The target is a polyketide synthase from Cyanophyceae.

Target sequence: MLETIADKIDQECHTEEAIQAWLVSHLAQRLEVDPEEIDIQEPFESYNLESADALILLGRLENYLGREISPTLLWNYPNIEALAERLAEDAND

Starting nanobody, numbered sequentially along the chain: QVQLVESGGGMVQPGGSLRLSCAASGFTFSDFAMSWVRRAPGKGPEWVSTIGHLGLRTSYADSVKGRFTISRDNAKNTLYLQMNSLKPEDTALYYCAVYILEGGRMRRHWGQGTQVTVSS

Predicted structure:
């Protein structure tokens, strides 16, 4: 199957900064707060999200990145800063 | 009705210690992760620390790591923040906070805060 140019560009343009901005925007939307109120060091656990909300956010992140993401990644990288750094490293490997 | 009441603030010299408390009511305290947030004069809120609902997982902002310790007593519905080696930069109004889903919407609840002032 031919990979689209858009898919390839998407995979190559996901920098740590872009992933951070994406996570900030989508978390702020779910919490109904201004993005400026999101601290990237604050752990996801502090928001007391239901499991369904967390899985929906993960699925949207997978679609954004164009690849599957293990749910256990959130356990090991529990805030926006850590997760974005880890996901950007995966894209370089 | 969710209520959070912070206490234990005061004036201390640099290098001093304070212990903050937060009395919680109106929700099942042991079901929720809890956080401390602070607001320095002229600045927006800054996240300080979070503790999981069982007290097993803790997280700290880089600015306080190694100096502050968060804890909770689920039997007493109370959250604590032990603050050691205090610096003038720690001067702020300190709030405990919780996010709770209410009627399909996430709501952040804060108390009125307790003032911490670190100066010589």
């Amino acid at each position: 199957m031919l990979e689209t140019i858009a898919d390839k560009i998407d995979q190559e343009c996901h920098t740590e900064e872009a992933i951070q901005a994406w996570l900030v925007s989508h978390l702020a939307q779910r919490l109904e707060v201004d993005p400026e109120e999101i601290d990237i060091q604050e752990p996801f656990e502090s928001y007391n999200l239901e499991s369904a909300d967390a899985l929906i956010l993960l699925g949207r992140l997978e679609n954004y990145l164009g690849r599957e993401i293990s749910p256990t990644l959130l356990w090991n990288y529990p805030n926006i800063e850590a997760l974005a750094e880890r996901l950007a490293e995966d894209a370089n490997d | 009705q969710v209520q959070l009441v912070e206490s234990g603030g005061g004036m201390v010299q640099p290098g001093g210690s304070l212990r903050l408390s937060c009395a919680a009511s109106g929700f099942t305290f042991s079901d929720f992760a809890m956080s401390w947030v602070r607001r320095a004069p002229g600045k927006g809120p800054e996240w300080v620390s979070t503790i999981g609902h069982l007290g097993l997982r803790t997280s700290y902002a880089d600015s306080v790591k190694g100096r502050f310790t968060i804890s909770r007593d689920n039997a007493k519905n109370t959250l604590y923040l032990q603050m050691n080696s205090l610096k003038p930069e720690d001067t702020a109004l300190y709030y405990c906070a919780v996010y709770i889903l209410e009627g399909g919407r996430m709501r952040r609840h804060w108390g009125q805060g307790t003032q911490v002032t670190v100066s010589s």

Nothing here is measured in a lab: the structures are computed, and each effect is judged by a score of the predicted interface.

## Variant 1: M106Y

M106Y, in CDR3, is predicted to bind far worse than the start. The flexible methionine lies against two target leucines, L31 and L49. With tyrosine, the nanobody cannot be placed reliably, so there are no new contacts to explain the loss. The start remains the working design.

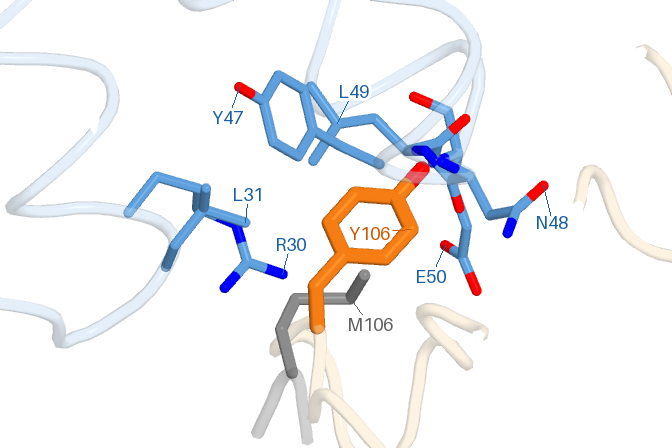
M106Y laid onto the earlier pose, with the old side chain gray, the new one orange and target residues, including L31 and L49, blue. Dashes in these pictures mark polar contacts in a single prediction; a bond that most other predictions lack is treated as absent in the text.

## Variant 2: S35D/Y99F

S35D/Y99F gives a large predicted loss, with no dependable binding mode. In CDR1, S35 grazes target E42 and S46, so an aspartate there may be repelled by the glutamate. In CDR3, Y99 rests on target L31 and Y47, and phenylalanine removes its hydroxyl. Either mutation could be responsible.

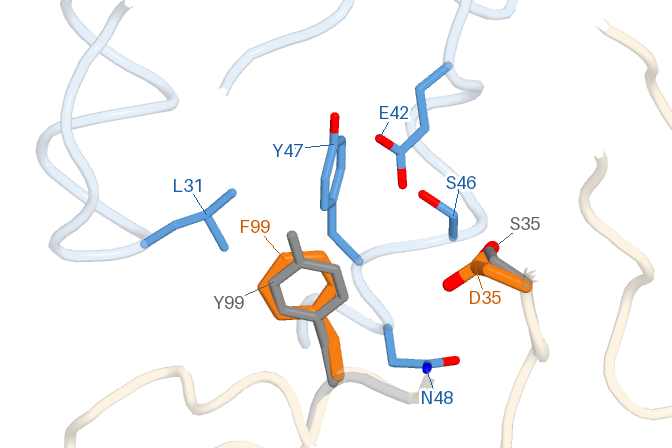
S35D/Y99F superimposed on the earlier pose, near target L31, E42, S46 and Y47.

## Variant 3: Y99T/M106W

The CDR3 pair Y99T/M106W is far inferior by the score. Both original residues touch target L31, and here one shrinks while the other grows. That could spoil their shared hydrophobic fit, though the modelled complex is too uncertain to show it.

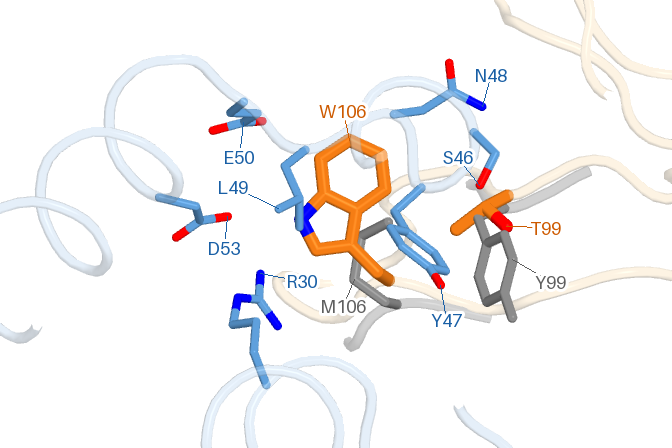
Y99T/M106W placed on the earlier pose, beside target Y47, N48 and L49.

## Variant 4: L101V/R108F

With L101V/R108F, also in CDR3, predicted binding is much weaker. L101 leans on target E50, and R108 forms a salt bridge with target E37. Valine has less reach and phenylalanine has no charge, but without a trustworthy pose their effects remain unclear.

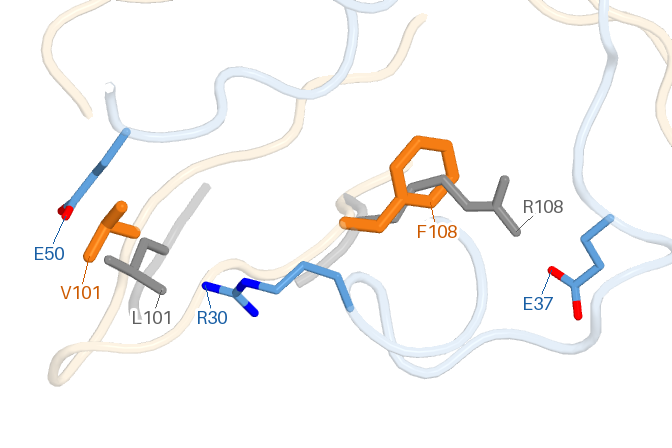
L101V/R108F overlaid on the earlier pose, with target R30, E37 and E50.

## Variant 5: T50V/Y99W

T50V/Y99W is predicted to bind far worse. In CDR2, valine keeps threonine's contacts with target P43 and S46. W99 retains the tyrosine's partners and also reaches target V33.

Elsewhere, binder W47 gains a backbone hydrogen bond to target D39, but S59 leaves target P43 and D62 loses a hydrogen bond to target Q41. The larger ring may gain its contact at the expense of the wider fit, although it is not tested alone.

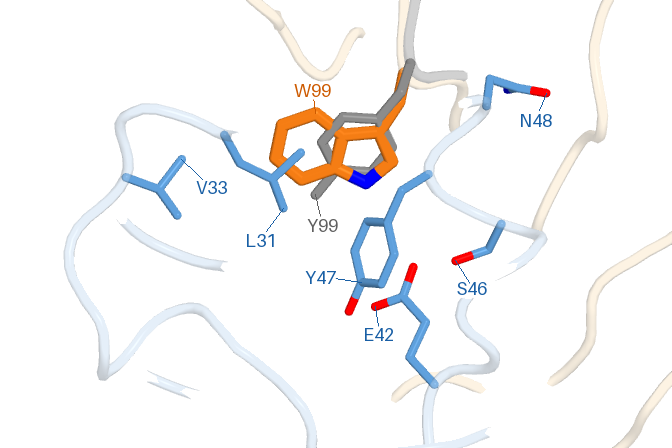
Y99W among target L31, V33, Y47 and N48.

## Variant 6: R57H/Y99M

R57H/Y99M comes out about level by the score and is not carried forward. In CDR2, histidine replaces a salt bridge to target E45 with a glancing contact. M99 preserves the packing on target L31 and Y47 and the backbone hydrogen bond to N48, suggesting that a ring is not essential here.

Binder R108 also switches its salt bridge from target E37 to E42, and W47 adds a backbone hydrogen bond to target D39. Gains and losses may be cancelling.

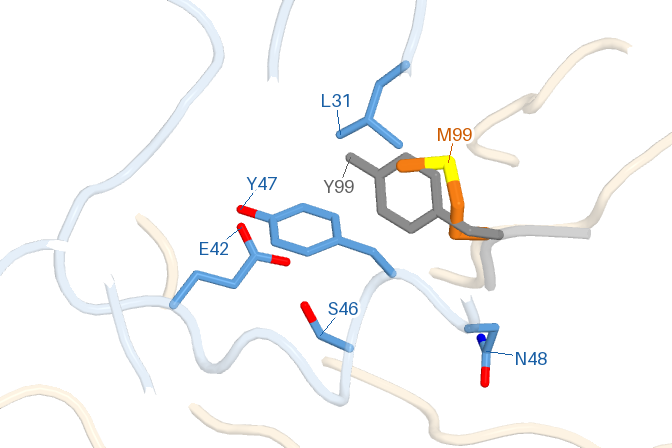
Y99M next to target L31, Y47 and N48.

## Variant 7: R57K

On its own, R57K brings a large predicted loss and leaves the pose unresolved. Lysine keeps the positive charge but may not reproduce arginine's reach and geometry at target E45. That is a partial explanation at best, since the previous variant gives up the same salt bridge at no net cost.

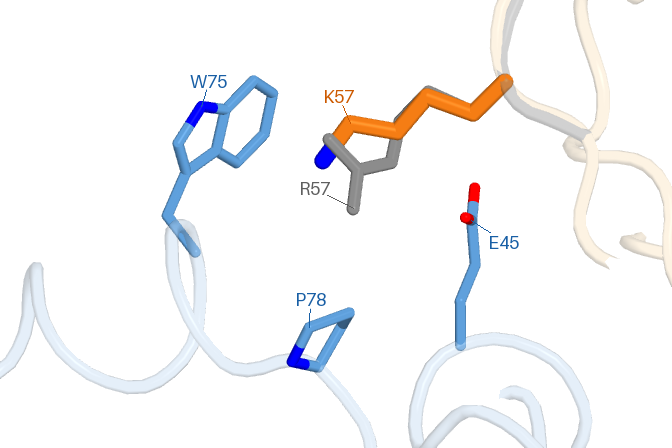
R57K mapped onto the earlier pose, with target E45, W75 and P78.

## Variant 8: A33T/R108N

A33T/R108N is predicted to bind much more weakly. A33, in CDR1, sits against target E45 and makes a backbone hydrogen bond to N48. Threonine adds a branch there, while N108 lacks the charge that pairs with target E37. No convincing complex emerges to show which matters.

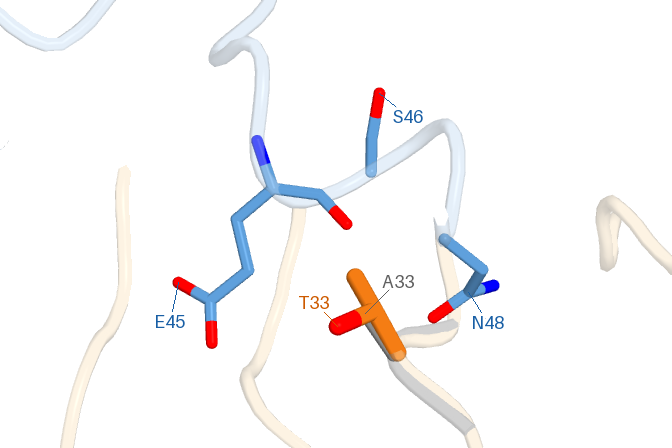
A33T set on the earlier pose, beside target E45, S46 and N48.

## Variant 9: R108N

R108N alone is far inferior by the score, again without a reliable pose. This mutation is therefore enough for a large loss, and the effect of A33T stays unknown. A short, neutral amide is probably a poor substitute for arginine facing target E37.

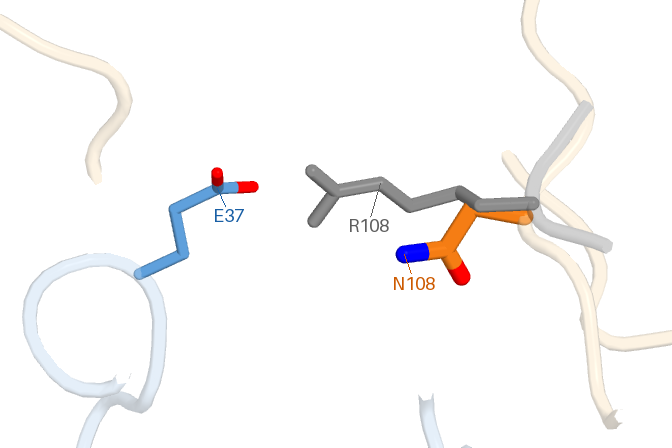
R108N laid onto the earlier pose, opposite target E37.

## Variant 10: F32N/L54H

Predicted binding falls sharply with F32N/L54H, and the nanobody's placement becomes uncertain. F32, in CDR1, covers target N48, whereas L54, in CDR2, has no consistent target partner. Losing the aromatic surface is a plausible cause, but an indirect effect of histidine cannot be excluded.

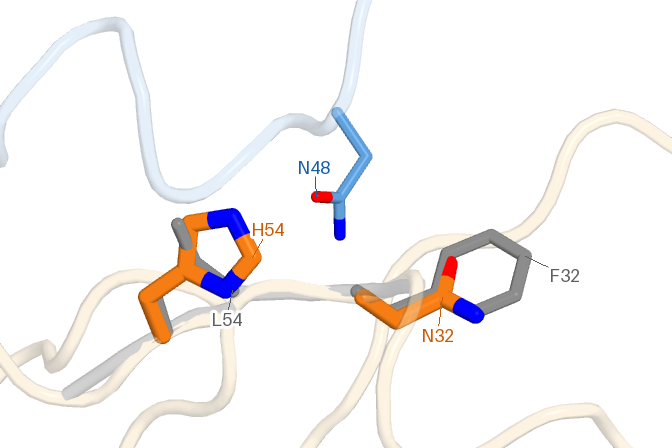
F32N/L54H superimposed on the earlier pose, with target N48.

## Variant 11: A33Y/H53P

A33Y/H53P is predicted to bind better than the start and becomes the working design. Y33 keeps the backbone hydrogen bond to target N48 and the packing on E45, adding a hydrogen bond to E45 and contact with S46. In CDR2, proline gives up histidine's faint touch on target E45.

Binder W47 gains a backbone hydrogen bond to target D39, while S59 eases away from target P43. The benefit could come from tyrosine's contacts, from proline restricting the loop's shape, or from both.

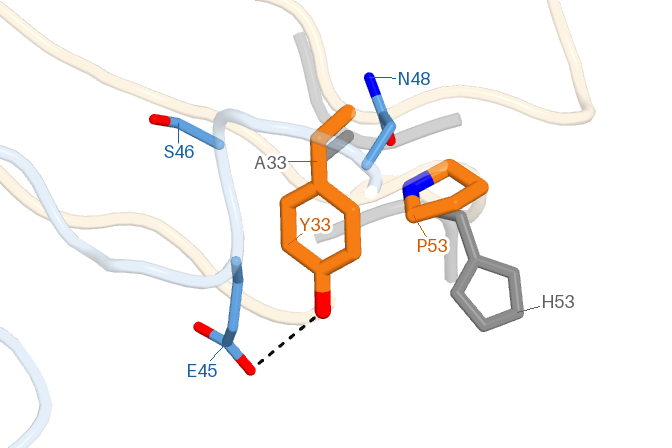
A33Y/H53P alongside target E45, S46 and N48.

## Variant 12: M106Y

Made on this background, M106Y is a predicted gain and joins the working design. Tyrosine keeps methionine's contacts with target L31 and L49 and extends to the helical residues R30 and D53. It also hydrogen-bonds to target D53 and the backbone of E50.

A ring tipped with a hydroxyl seems well suited to a hydrophobic patch with a polar rim. The same mutation is a large predicted loss in variant 1, so its value depends on the rest of the binder.

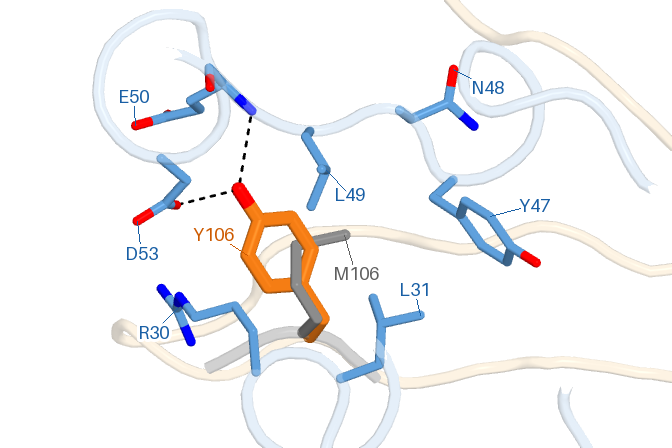
M106Y surrounded by target R30, L31, L49, E50 and D53.

## Variant 13: F32H/Y33D

F32H/Y33D is predicted to bind far worse than the working design and has no well-defined pose. Histidine makes the ring over target N48 more polar. Aspartate replaces tyrosine's hydrogen bond donor with a negative charge beside target E45, where repulsion is a likely contributor.

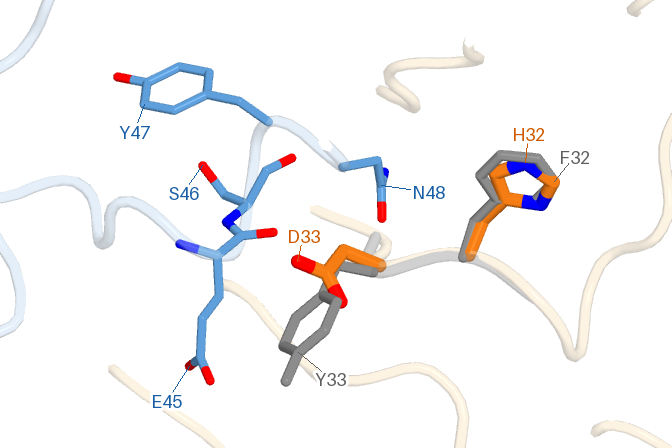
F32H/Y33D overlaid on the earlier pose, near target E45, S46 and N48.

## Variant 14: S59L/R108H

A large predicted loss follows S59L/R108H. S59, in CDR2, only brushes target P43, while R108 pairs with target E37. The new complex is too uncertain to read. A shorter, mostly neutral histidine fits the pattern of losses whenever R108 is replaced, though leucine's bulk may also count.

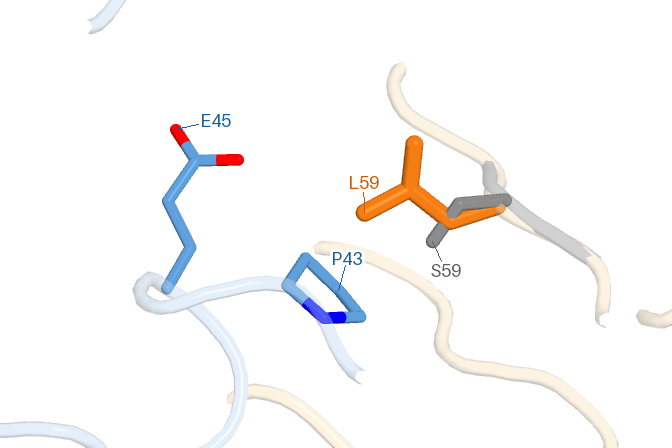
S59L placed on the earlier pose, by target P43 and E45.

## Variant 15: T50V/L101Y

T50V/L101Y is inferior by the score and is set aside. V50 still meets target P43 and S46, and Y101 lies against target E50 as leucine does. Valine has threonine's shape without its hydroxyl, but the unchanged contacts do not explain the drop.

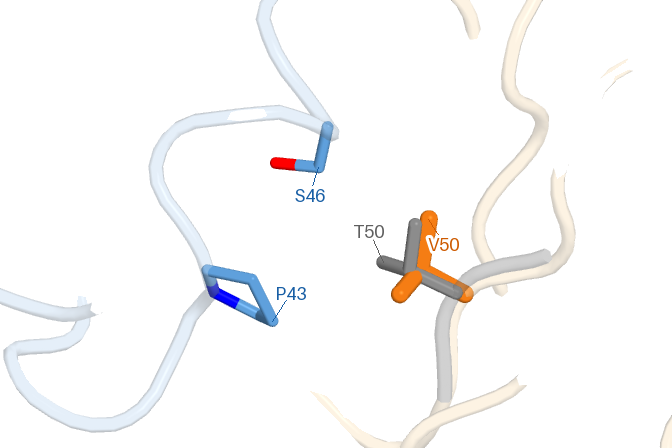
T50V against target P43 and S46.

## Variant 16: L101N

The single mutation L101N is predicted to bind much more weakly. Leucine's contact with target E50 disappears, asparagine finds no lasting partner, and the nanobody adopts a different pose. On this background, leucine may help hold the binding orientation.

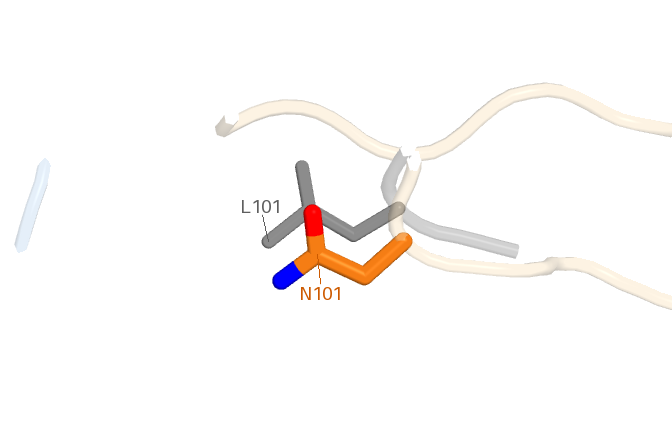
L101N with the old binder laid onto the new pose, where no target residue is near enough to draw.

## Variant 17: T50F/G104Q

By the score, T50F/G104Q is far inferior. F50 adds target E45 to threonine's contacts with P43 and S46, while Q104, in CDR3, skims target R30 just as glycine does.

Other contacts appear, including a salt bridge from binder R39 to target E37, but binder D62 loses its backbone hydrogen bond to target Q41. The bulky ring may be shifting the interface into a less favorable fit.

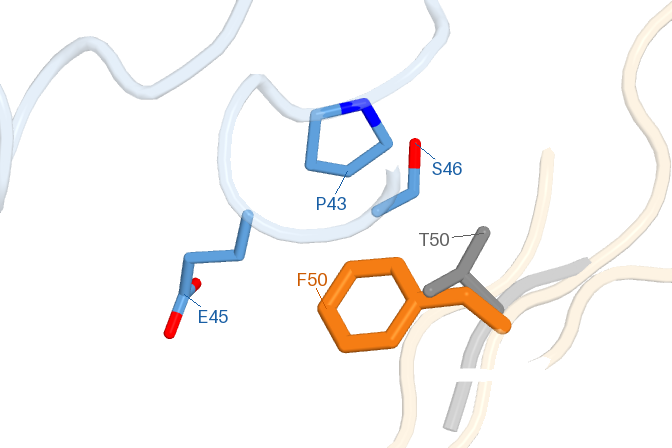
T50F facing target P43, E45 and S46.

## Variant 18: Y33A/L101N

Y33A/L101N is predicted to bind more tightly and becomes the working design. Returning to alanine sacrifices the hydrogen bond to target E45 and the contact with S46, but preserves packing on E45 and the backbone bond to N48. N101 now touches target E50, as leucine does, and adds a hydrogen bond, a natural role for an amide beside a glutamate.

Only binder position 33 separates this from variant 16. Perhaps the smaller residue lets the nanobody settle where asparagine can reach its partner.

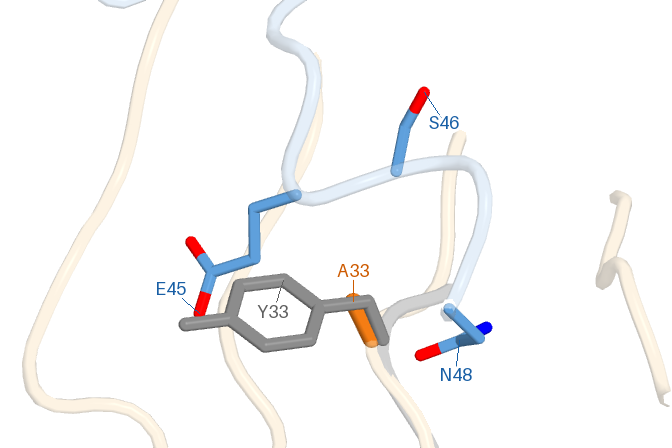
Y33A beside target E45, S46 and N48.

## Variant 19: A33I/Y106A

A33I/Y106A produces a large predicted loss and is not kept. I33 contacts target E45 and S46 but loses the backbone hydrogen bond to N48. A106 hardly reaches the target leucines and cannot make tyrosine's hydrogen bonds. Binder T50 also parts from target S46. Both mutations plausibly contribute.

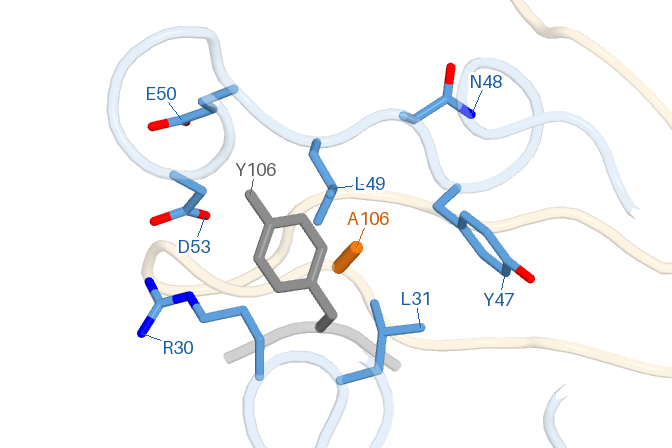
Y106A with target R30, L31, L49, E50 and D53.

## What the predictions favor

The best design overall is variant 18, which carries H53P/L101N/M106Y relative to the start and is predicted to bind far better.

Final sequence: QVQLVESGGGMVQPGGSLRLSCAASGFTFSDFAMSWVRRAPGKGPEWVSTIGPLGLRTSYADSVKGRFTISRDNAKNTLYLQMNSLKPEDTALYYCAVYINEGGRYRRHWGQGTQVTVSS

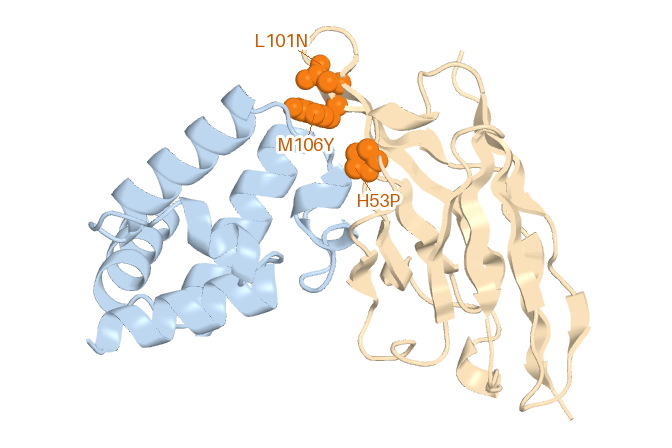
The whole final complex, with the target pale blue, the binder pale orange and side chains that differ from the start as orange spheres.

The predictions favor covering the target's hydrophobic L31, Y47 and L49 with CDR3. Tyrosine suits binder position 99, where methionine is tolerated alongside R57H. Tyrosine at 106 adds hydrogen bonds to target D53 and E50, a benefit seen in designs carrying P53.

Around that patch, the acidic target favors positive charges and hydrogen bond donors: binder R57, R105 and R108 face target E45, E32 and E37, and N101 meets target E50 when position 33 is alanine. Binder F32 and the backbone bonds from positions 33 and 99 hold target N48. Binder W47, the compact T50 and S59, and D62 line the target stretch from D39 to S46.

The predictions argue against replacing R108 or putting lysine at 57. Less certainly, because these mutations come in pairs, they disfavor acids at 33 or 35, valine or phenylalanine at 50, tryptophan at 99 and alanine at 106. Above all, they favor judging side chains in combination, since both M106Y and L101N fare very differently as the rest of the binder changes.